# Side-chain substitutions in a nanobody against a DUF2384 domain-containing protein

The site on this target, a DUF2384 domain-containing protein from Pseudomonadota, mixes aliphatic and aromatic side chains with charged and polar ones, across helices and adjoining loops. The chemical problem for a binder is to cover nonpolar surface without stripping water from polar groups and leaving them unpaired. The binder here is a nanobody (VHH) of 112 residues. All structures and binding outcomes described below come from computational prediction, and none has been measured.

Target sequence: MLLMMQFDELGYLRSRVEARCASLGIGEERTDAMLDAGFGTSAKATETRLRIVDEMLMLVTDVFGVGRGADWLRHHGETFGGATPLDLATGGLSGVRRVRDHLRILHDVLAD

Starting nanobody sequence: EVQLVESGGGLVQAGGSLRLSCVASGITDGLHFMAWYRQPPGNERDWVATILRDKTKYADSVKGRFTVSRDNAKNTLYLQMNSLEPEDTATYYCWDELRSIWGQGTLVTVSS

This is the structural model for those sequences.
Amino acid sequence: MLLMMQFDELGYLRSRVEARCASLGIGEERTDAMLDAGFGTSAKATETRLRIVDEMLMLVTDVFGVGRGADWLRHHGETFGGATPLDLATGGLSGVRRVRDHLRILHDVLAD
Amino acid sequence: EVQLVESGGGLVQAGGSLRLSCVASGITDGLHFMAWYRQPPGNERDWVATILRDKTKYADSVKGRFTVSRDNAKNTLYLQMNSLEPEDTATYYCWDELRSIWGQGTLVTVSS
């Protein structure tokens, strides 16, 4: 059991998501919502969501930095139909995909 | 309490130039994540140009003709528009990506 946890790729993703959430000031309840795909969700669907969340959090930091990224996640406006990026990221898979895709566009500007 | 106000729009002949300004109030840390959009009459809002930190990017339709810049001492974003074409006719909006706010817009009309 412990040895398998050391090699569990999903375990690494969860730990990284938790660390990024902590650095962005995201509370435990919201962090758990990002990690939890809900009852009846397949292991593959859970992994897919977790990989998108992990990428989204990395992009927030890369584009804005930690402080401004934390602010960005909490501002609501027309970009996401009045929802905040954080609300979408803690909701369904389509919501976190929208946030990640938006951040990819911004990141591409910075990458050249 | 943050507001964006565009100005500098007007009527100009094809081939002419205009410089738009977007003055931000309530911002103390500079204009680091900004963009210009435009909405042609009867159409959806289209992306024009983005300035993120030190990087700029332009829509293909305006490359070489438009230049985005900022003066953080004046909390002002600029769009220099040269070689204007009738297809550039639109209401121009500035956008603050970090705070998810729009300005009220300034109308540019390019006559042939």

Residues are numbered sequentially along each chain, not by an antibody scheme. Each mutant is made from and compared with the parent sequence, meaning the best design up to that point.

Mutant 1. L52I alters a CDR2 leucine that rests against target L106, V109 and L110. Predicted binding is stronger, and the mutant becomes the parent sequence. Isoleucine touches the same residues, while binder F33 gains a contact with target R68. Moving the branch closer to the backbone may fit this nonpolar patch better at no change in volume.

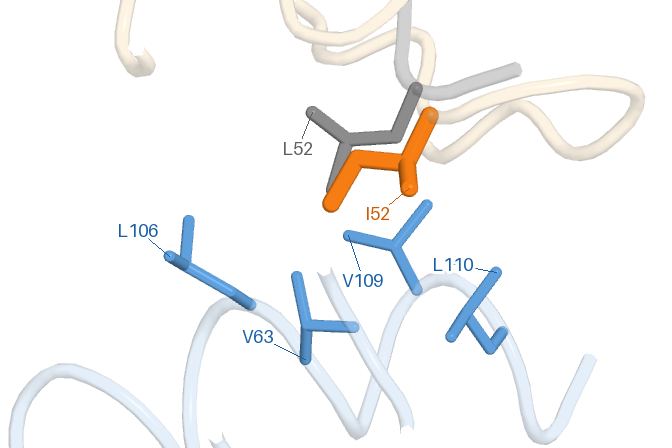
L52I, with the old side chain in gray, the new one in orange, and target V63, L106, V109 and L110 in blue. Throughout, dashed lines are the polar contacts of just the one model drawn; a bond that most other predictions lack is treated as absent in the text.

Mutant 2. L98M replaces a CDR3 leucine that lies against target F64, R68 and W72 and hydrogen bonds through its backbone to target H75. Computed binding is about the same, and the parent sequence is kept. Methionine retains the packing partners, and the backbone bond to H75 passes to binder R99. A flexible nonpolar chain of similar size apparently serves as well as leucine.

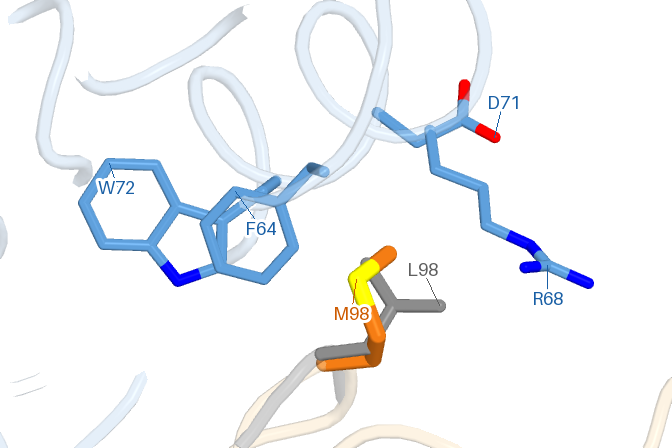
L98M beside target F64, R68, D71 and W72.

Mutant 3. F33L changes a CDR1 phenylalanine in contact with target F64 and R68. The predicted effect is strongly negative, and the substitution is dropped. Leucine touches target F64 and L106 but not R68. Binder H32 now meets F64, and binder I52 loses its contact with L106. The broad ring probably fills this space in a way that leucine cannot without disturbing its neighbors.

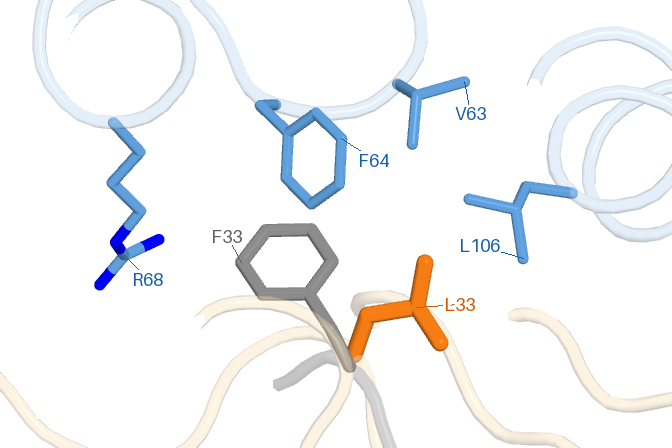
F33L with target V63, F64, R68 and L106.

Mutant 4. H32Y exchanges a CDR1 histidine that only grazes target R68. The substitution is predicted to be tolerated, with no clear gain, so the parent sequence stands. Tyrosine makes no persistent contact with the target, which suggests that the position lies at the margin of the interface.

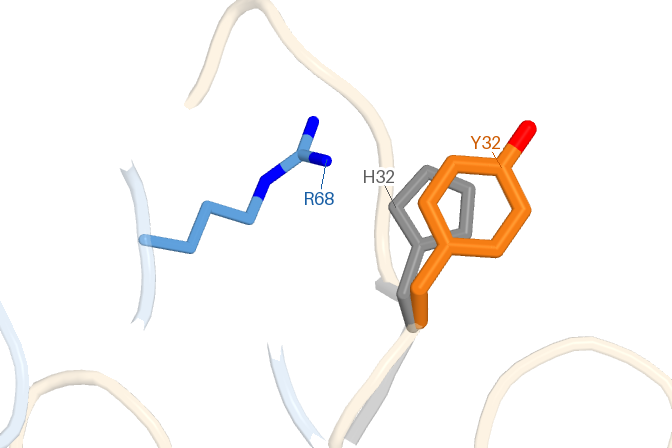
H32Y near target R68.

Mutant 5. I52F puts an aromatic ring in place of the isoleucine that covers target L106, V109 and L110. Computed binding goes down sharply, and isoleucine stays. Phenylalanine reaches the same residues, but binder F33 trades target R68 for V63, binder R53 loses a hydrogen bond to the backbone of target D62, and binder W102 parts from target E78. Such scattered changes suggest that the larger side chain shifts the nanobody on the site.

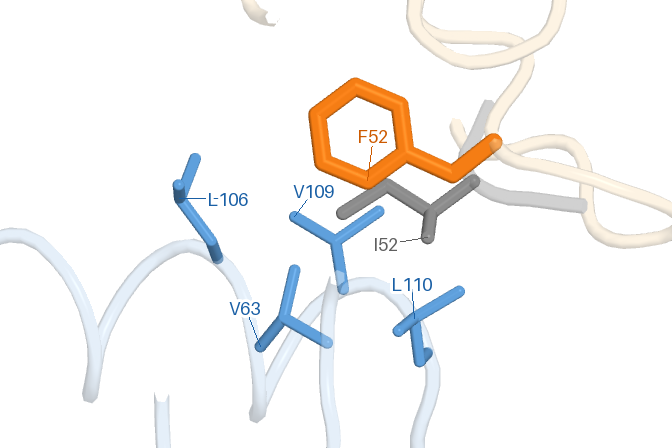
I52F with target V63, L106, V109 and L110.

Mutant 6. D29G removes the side chain of a CDR1 aspartate that engages target R68 through both a salt bridge and a backbone hydrogen bond. The predicted effect is neutral, and the parent sequence is unchanged. Glycine keeps the backbone bond. The lost salt bridge seems to add little, as is common for surface ion pairs that compete with water.

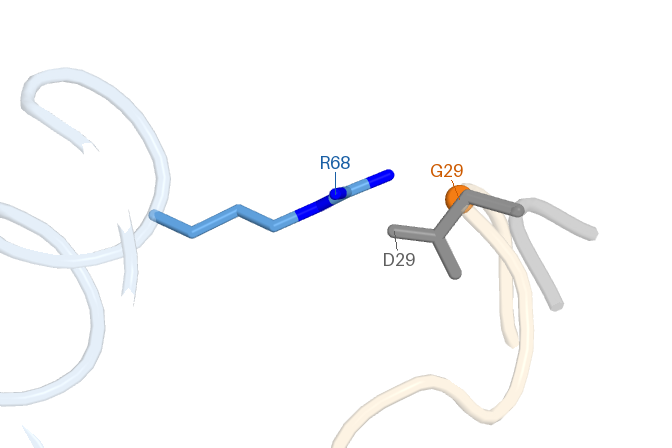
D29G beside target R68.

Mutant 7. T50G removes the side chain of a CDR2 threonine that sits against target V109. Predicted binding is much weaker, and threonine is retained. The mutant cannot be placed reliably on the target, so its contacts are unknown. Glycine may leave a gap beside V109, or it may loosen the strand that supports CDR2.

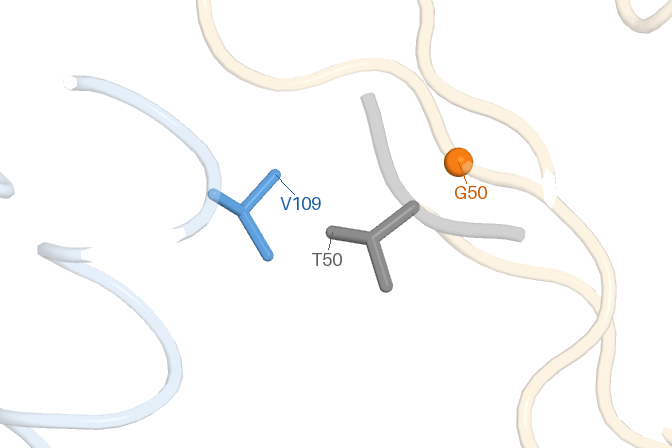
T50G and target V109.

Mutant 8. L98N introduces an amide where leucine meets target F64, R68 and W72 and makes its backbone bond to target H75. The substitution is predicted to be severely damaging and is not kept. No dependable binding geometry emerges. Since methionine is tolerated here, the likely requirement is a nonpolar side chain, as an amide would be costly to bury against the target's aromatic rings.

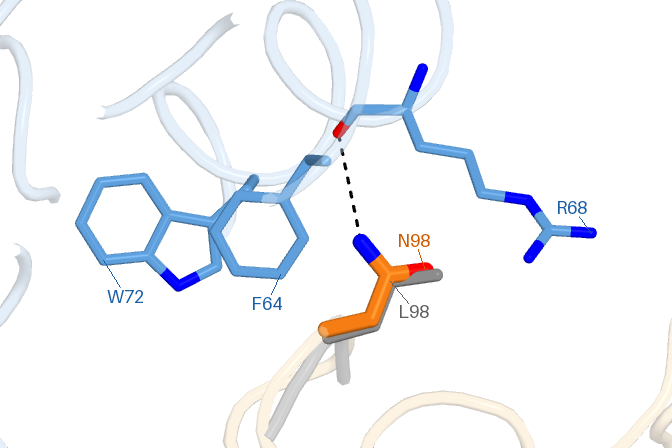
L98N with target F64, R68 and W72.

Mutant 9. E97N shortens and neutralizes a CDR3 glutamate that touches target F64, H102 and L106 and hydrogen bonds to target W72 and H102. Computed binding hardly moves, and glutamate remains. Asparagine makes a backbone hydrogen bond to W72 and still touches L106. Binder W95 gains contact with target E78, while binder L98 loses its bond to target H75. The charge and the bond to H102 appear dispensable, although the new contact may offset their loss.

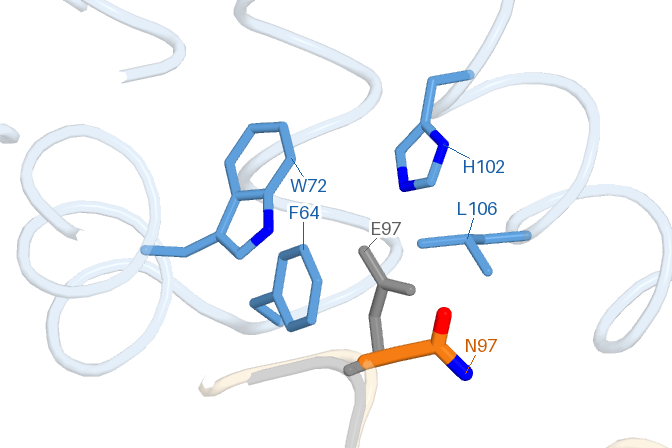
E97N among target F64, W72, H102 and L106.

Mutant 10. K57Y replaces a CDR2 lysine that, in the parent sequence, forms salt bridges with target D108 and D112 and leans on target V109. Predicted binding is far weaker, so lysine stays. The modelled complex is too uncertain to assign new contacts. A rigid, neutral ring is plausibly a poor substitute for a flexible chain that can cross V109 and bring a positive charge to the acidic residues.

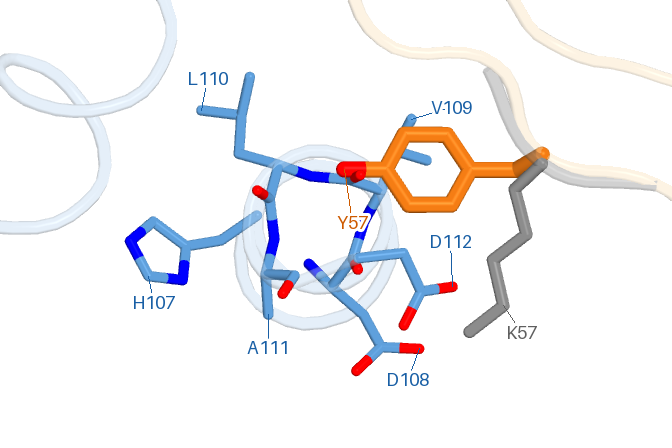
K57Y, overlaid on the pose of the parent sequence, with target H107, D108, V109, L110, A111 and D112.

Mutant 11. R53V changes a CDR2 arginine that hydrogen bonds to the backbone of target D62 and V63 and lies along target L110. There is a large negative effect on predicted binding, and the mutant is discarded. Valine finds no lasting partner on the target, and binder W102 loses contact with target E78. The probable cause is that valine has neither the reach of arginine nor its side-chain hydrogen bond donors.

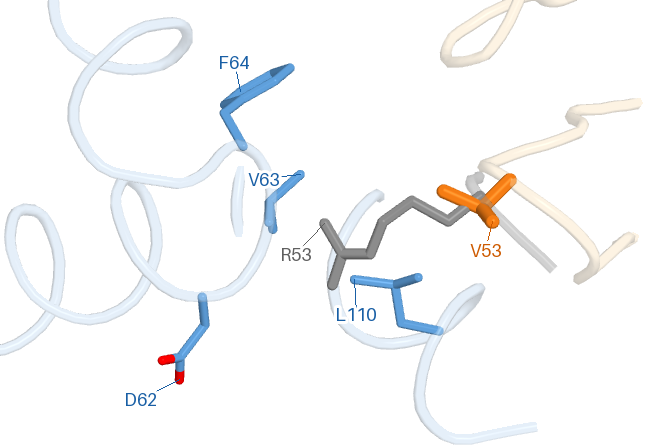
R53V with target D62, V63, F64 and L110.

Mutant 12. I52Y places tyrosine at the position where isoleucine contacts target L106, V109 and L110. Computed binding goes down steeply, and the parent sequence is retained. The prediction gives no trustworthy arrangement of the two chains. Taken with I52F, the result suggests that this position has room for a branched aliphatic group but not for an aromatic ring.

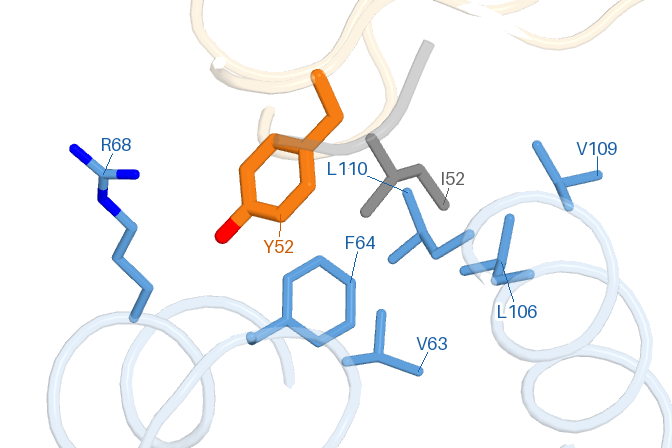
I52Y with target V63, F64, R68, L106, V109 and L110.

Mutant 13. S100G removes the side chain of a CDR3 serine that only brushes target H76, G77 and T79. The predicted effect is positive, and S100G joins L52I in the parent sequence. Glycine forms a main-chain hydrogen bond with the main chain of target E78. Its small size and wider range of backbone angles probably let the two loops approach closely enough to pair.

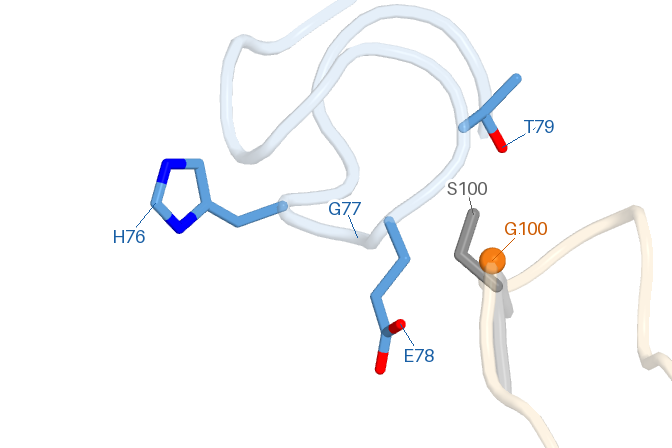
S100G beside target H76, G77, E78 and T79.

Mutant 14. R99T replaces a CDR3 arginine in marginal contact with target H75 and G77. Predicted binding is weaker, and arginine is kept. Threonine settles against H75, but the contact between binder W102 and target E78 disappears. A β-branched residue may bend CDR3 in a way that costs more than the new contact returns.

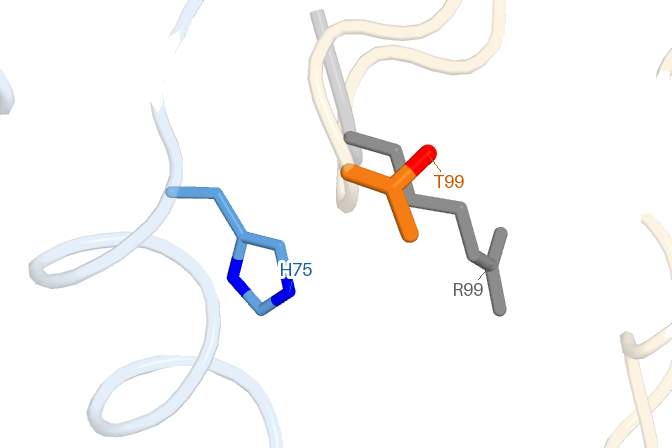
R99T near target H75.

Mutant 15. H32W enlarges the CDR1 histidine that lightly touches target R68. The substitution is predicted to be advantageous and enters the parent sequence alongside L52I and S100G. Tryptophan also only skims R68, and binder E97 loses its contact with target F64. These contacts do not explain the gain, or why tyrosine fails to give one.

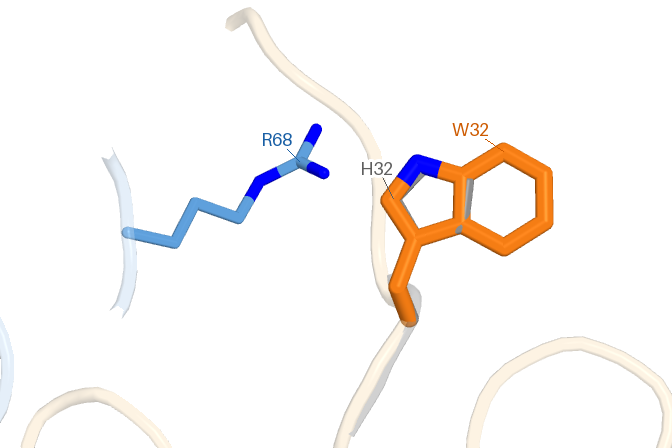
H32W near target R68.

Mutant 16. G100S puts serine in place of the glycine whose backbone pairs with that of target E78, now with W32 present in the binder. Computed binding goes down, and glycine is retained. Serine makes only glancing contact with target H75, H76 and G77, the bond to E78 is gone, and binder W95 leaves target E78 and T79. Binder E97 regains contact with target F64 and a hydrogen bond to target W72, and binder L98 bonds again to H75, but these evidently do not compensate. Glycine is thus favored with either histidine or tryptophan at position 32, which supports the proposed backbone pairing.

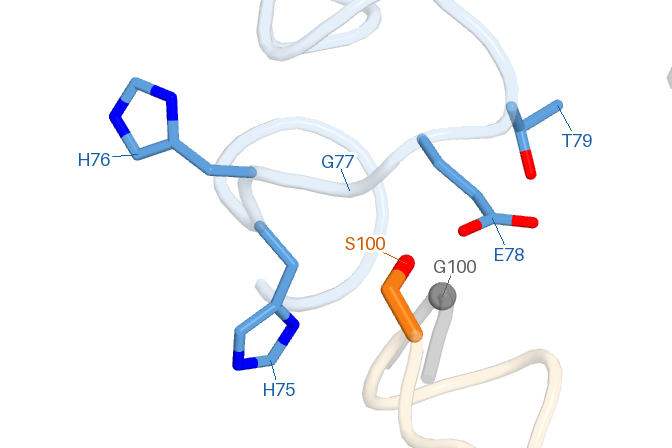
G100S with target H75, H76, G77, E78 and T79.

The best design overall is H32W/L52I/S100G. Its predicted binding is much stronger than that of the starting nanobody, and its interface is modelled with confidence.

Final nanobody sequence: EVQLVESGGGLVQAGGSLRLSCVASGITDGLWFMAWYRQPPGNERDWVATIIRDKTKYADSVKGRFTVSRDNAKNTLYLQMNSLEPEDTATYYCWDELRGIWGQGTLVTVSS

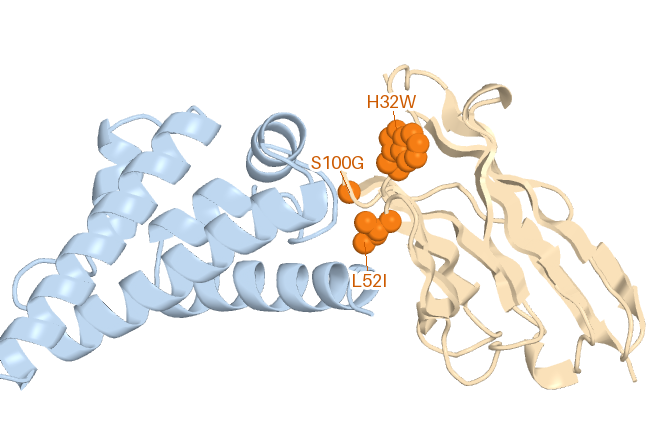
The whole final complex, with the target in pale blue, the nanobody in pale orange, and the side chains that differ from the start (H32W/L52I/S100G) as orange spheres.

Against this target, the predictions favor closely fitted nonpolar side chains on two neighboring helical patches. The patch formed by target L106, V109 and L110 is best served, among the residues tried, by isoleucine at binder position 52, with threonine at 50 beside it. The patch around target F64, R68 and W72 favors phenylalanine at binder position 33 and leucine or methionine at 98.

Around this core, the predictions favor long basic side chains in CDR2: arginine at 53 to reach the backbone of target D62 and V63, and lysine at 57 next to target V109 and its acidic neighbors. The exact ion pairing is less certain, since in the final complex it is binder K55 that bridges to target D112. In CDR3, glycine at 100 is preferred, probably for its backbone bond to target E78. Tryptophan is favored at binder position 32 for reasons that remain unclear, while the acidic side chains at 29 and 97 can each be replaced at little predicted cost.

The changes to avoid, by the same predictions, are an aromatic ring at binder position 52, leucine at 33, glycine at 50, a polar amide at 98, and the exchange of the basic residues at 53 and 57 for valine and tyrosine respectively. Threonine at 99 carries a smaller predicted penalty even though it makes a new contact, so a substitution is best judged by its effect on the whole interface.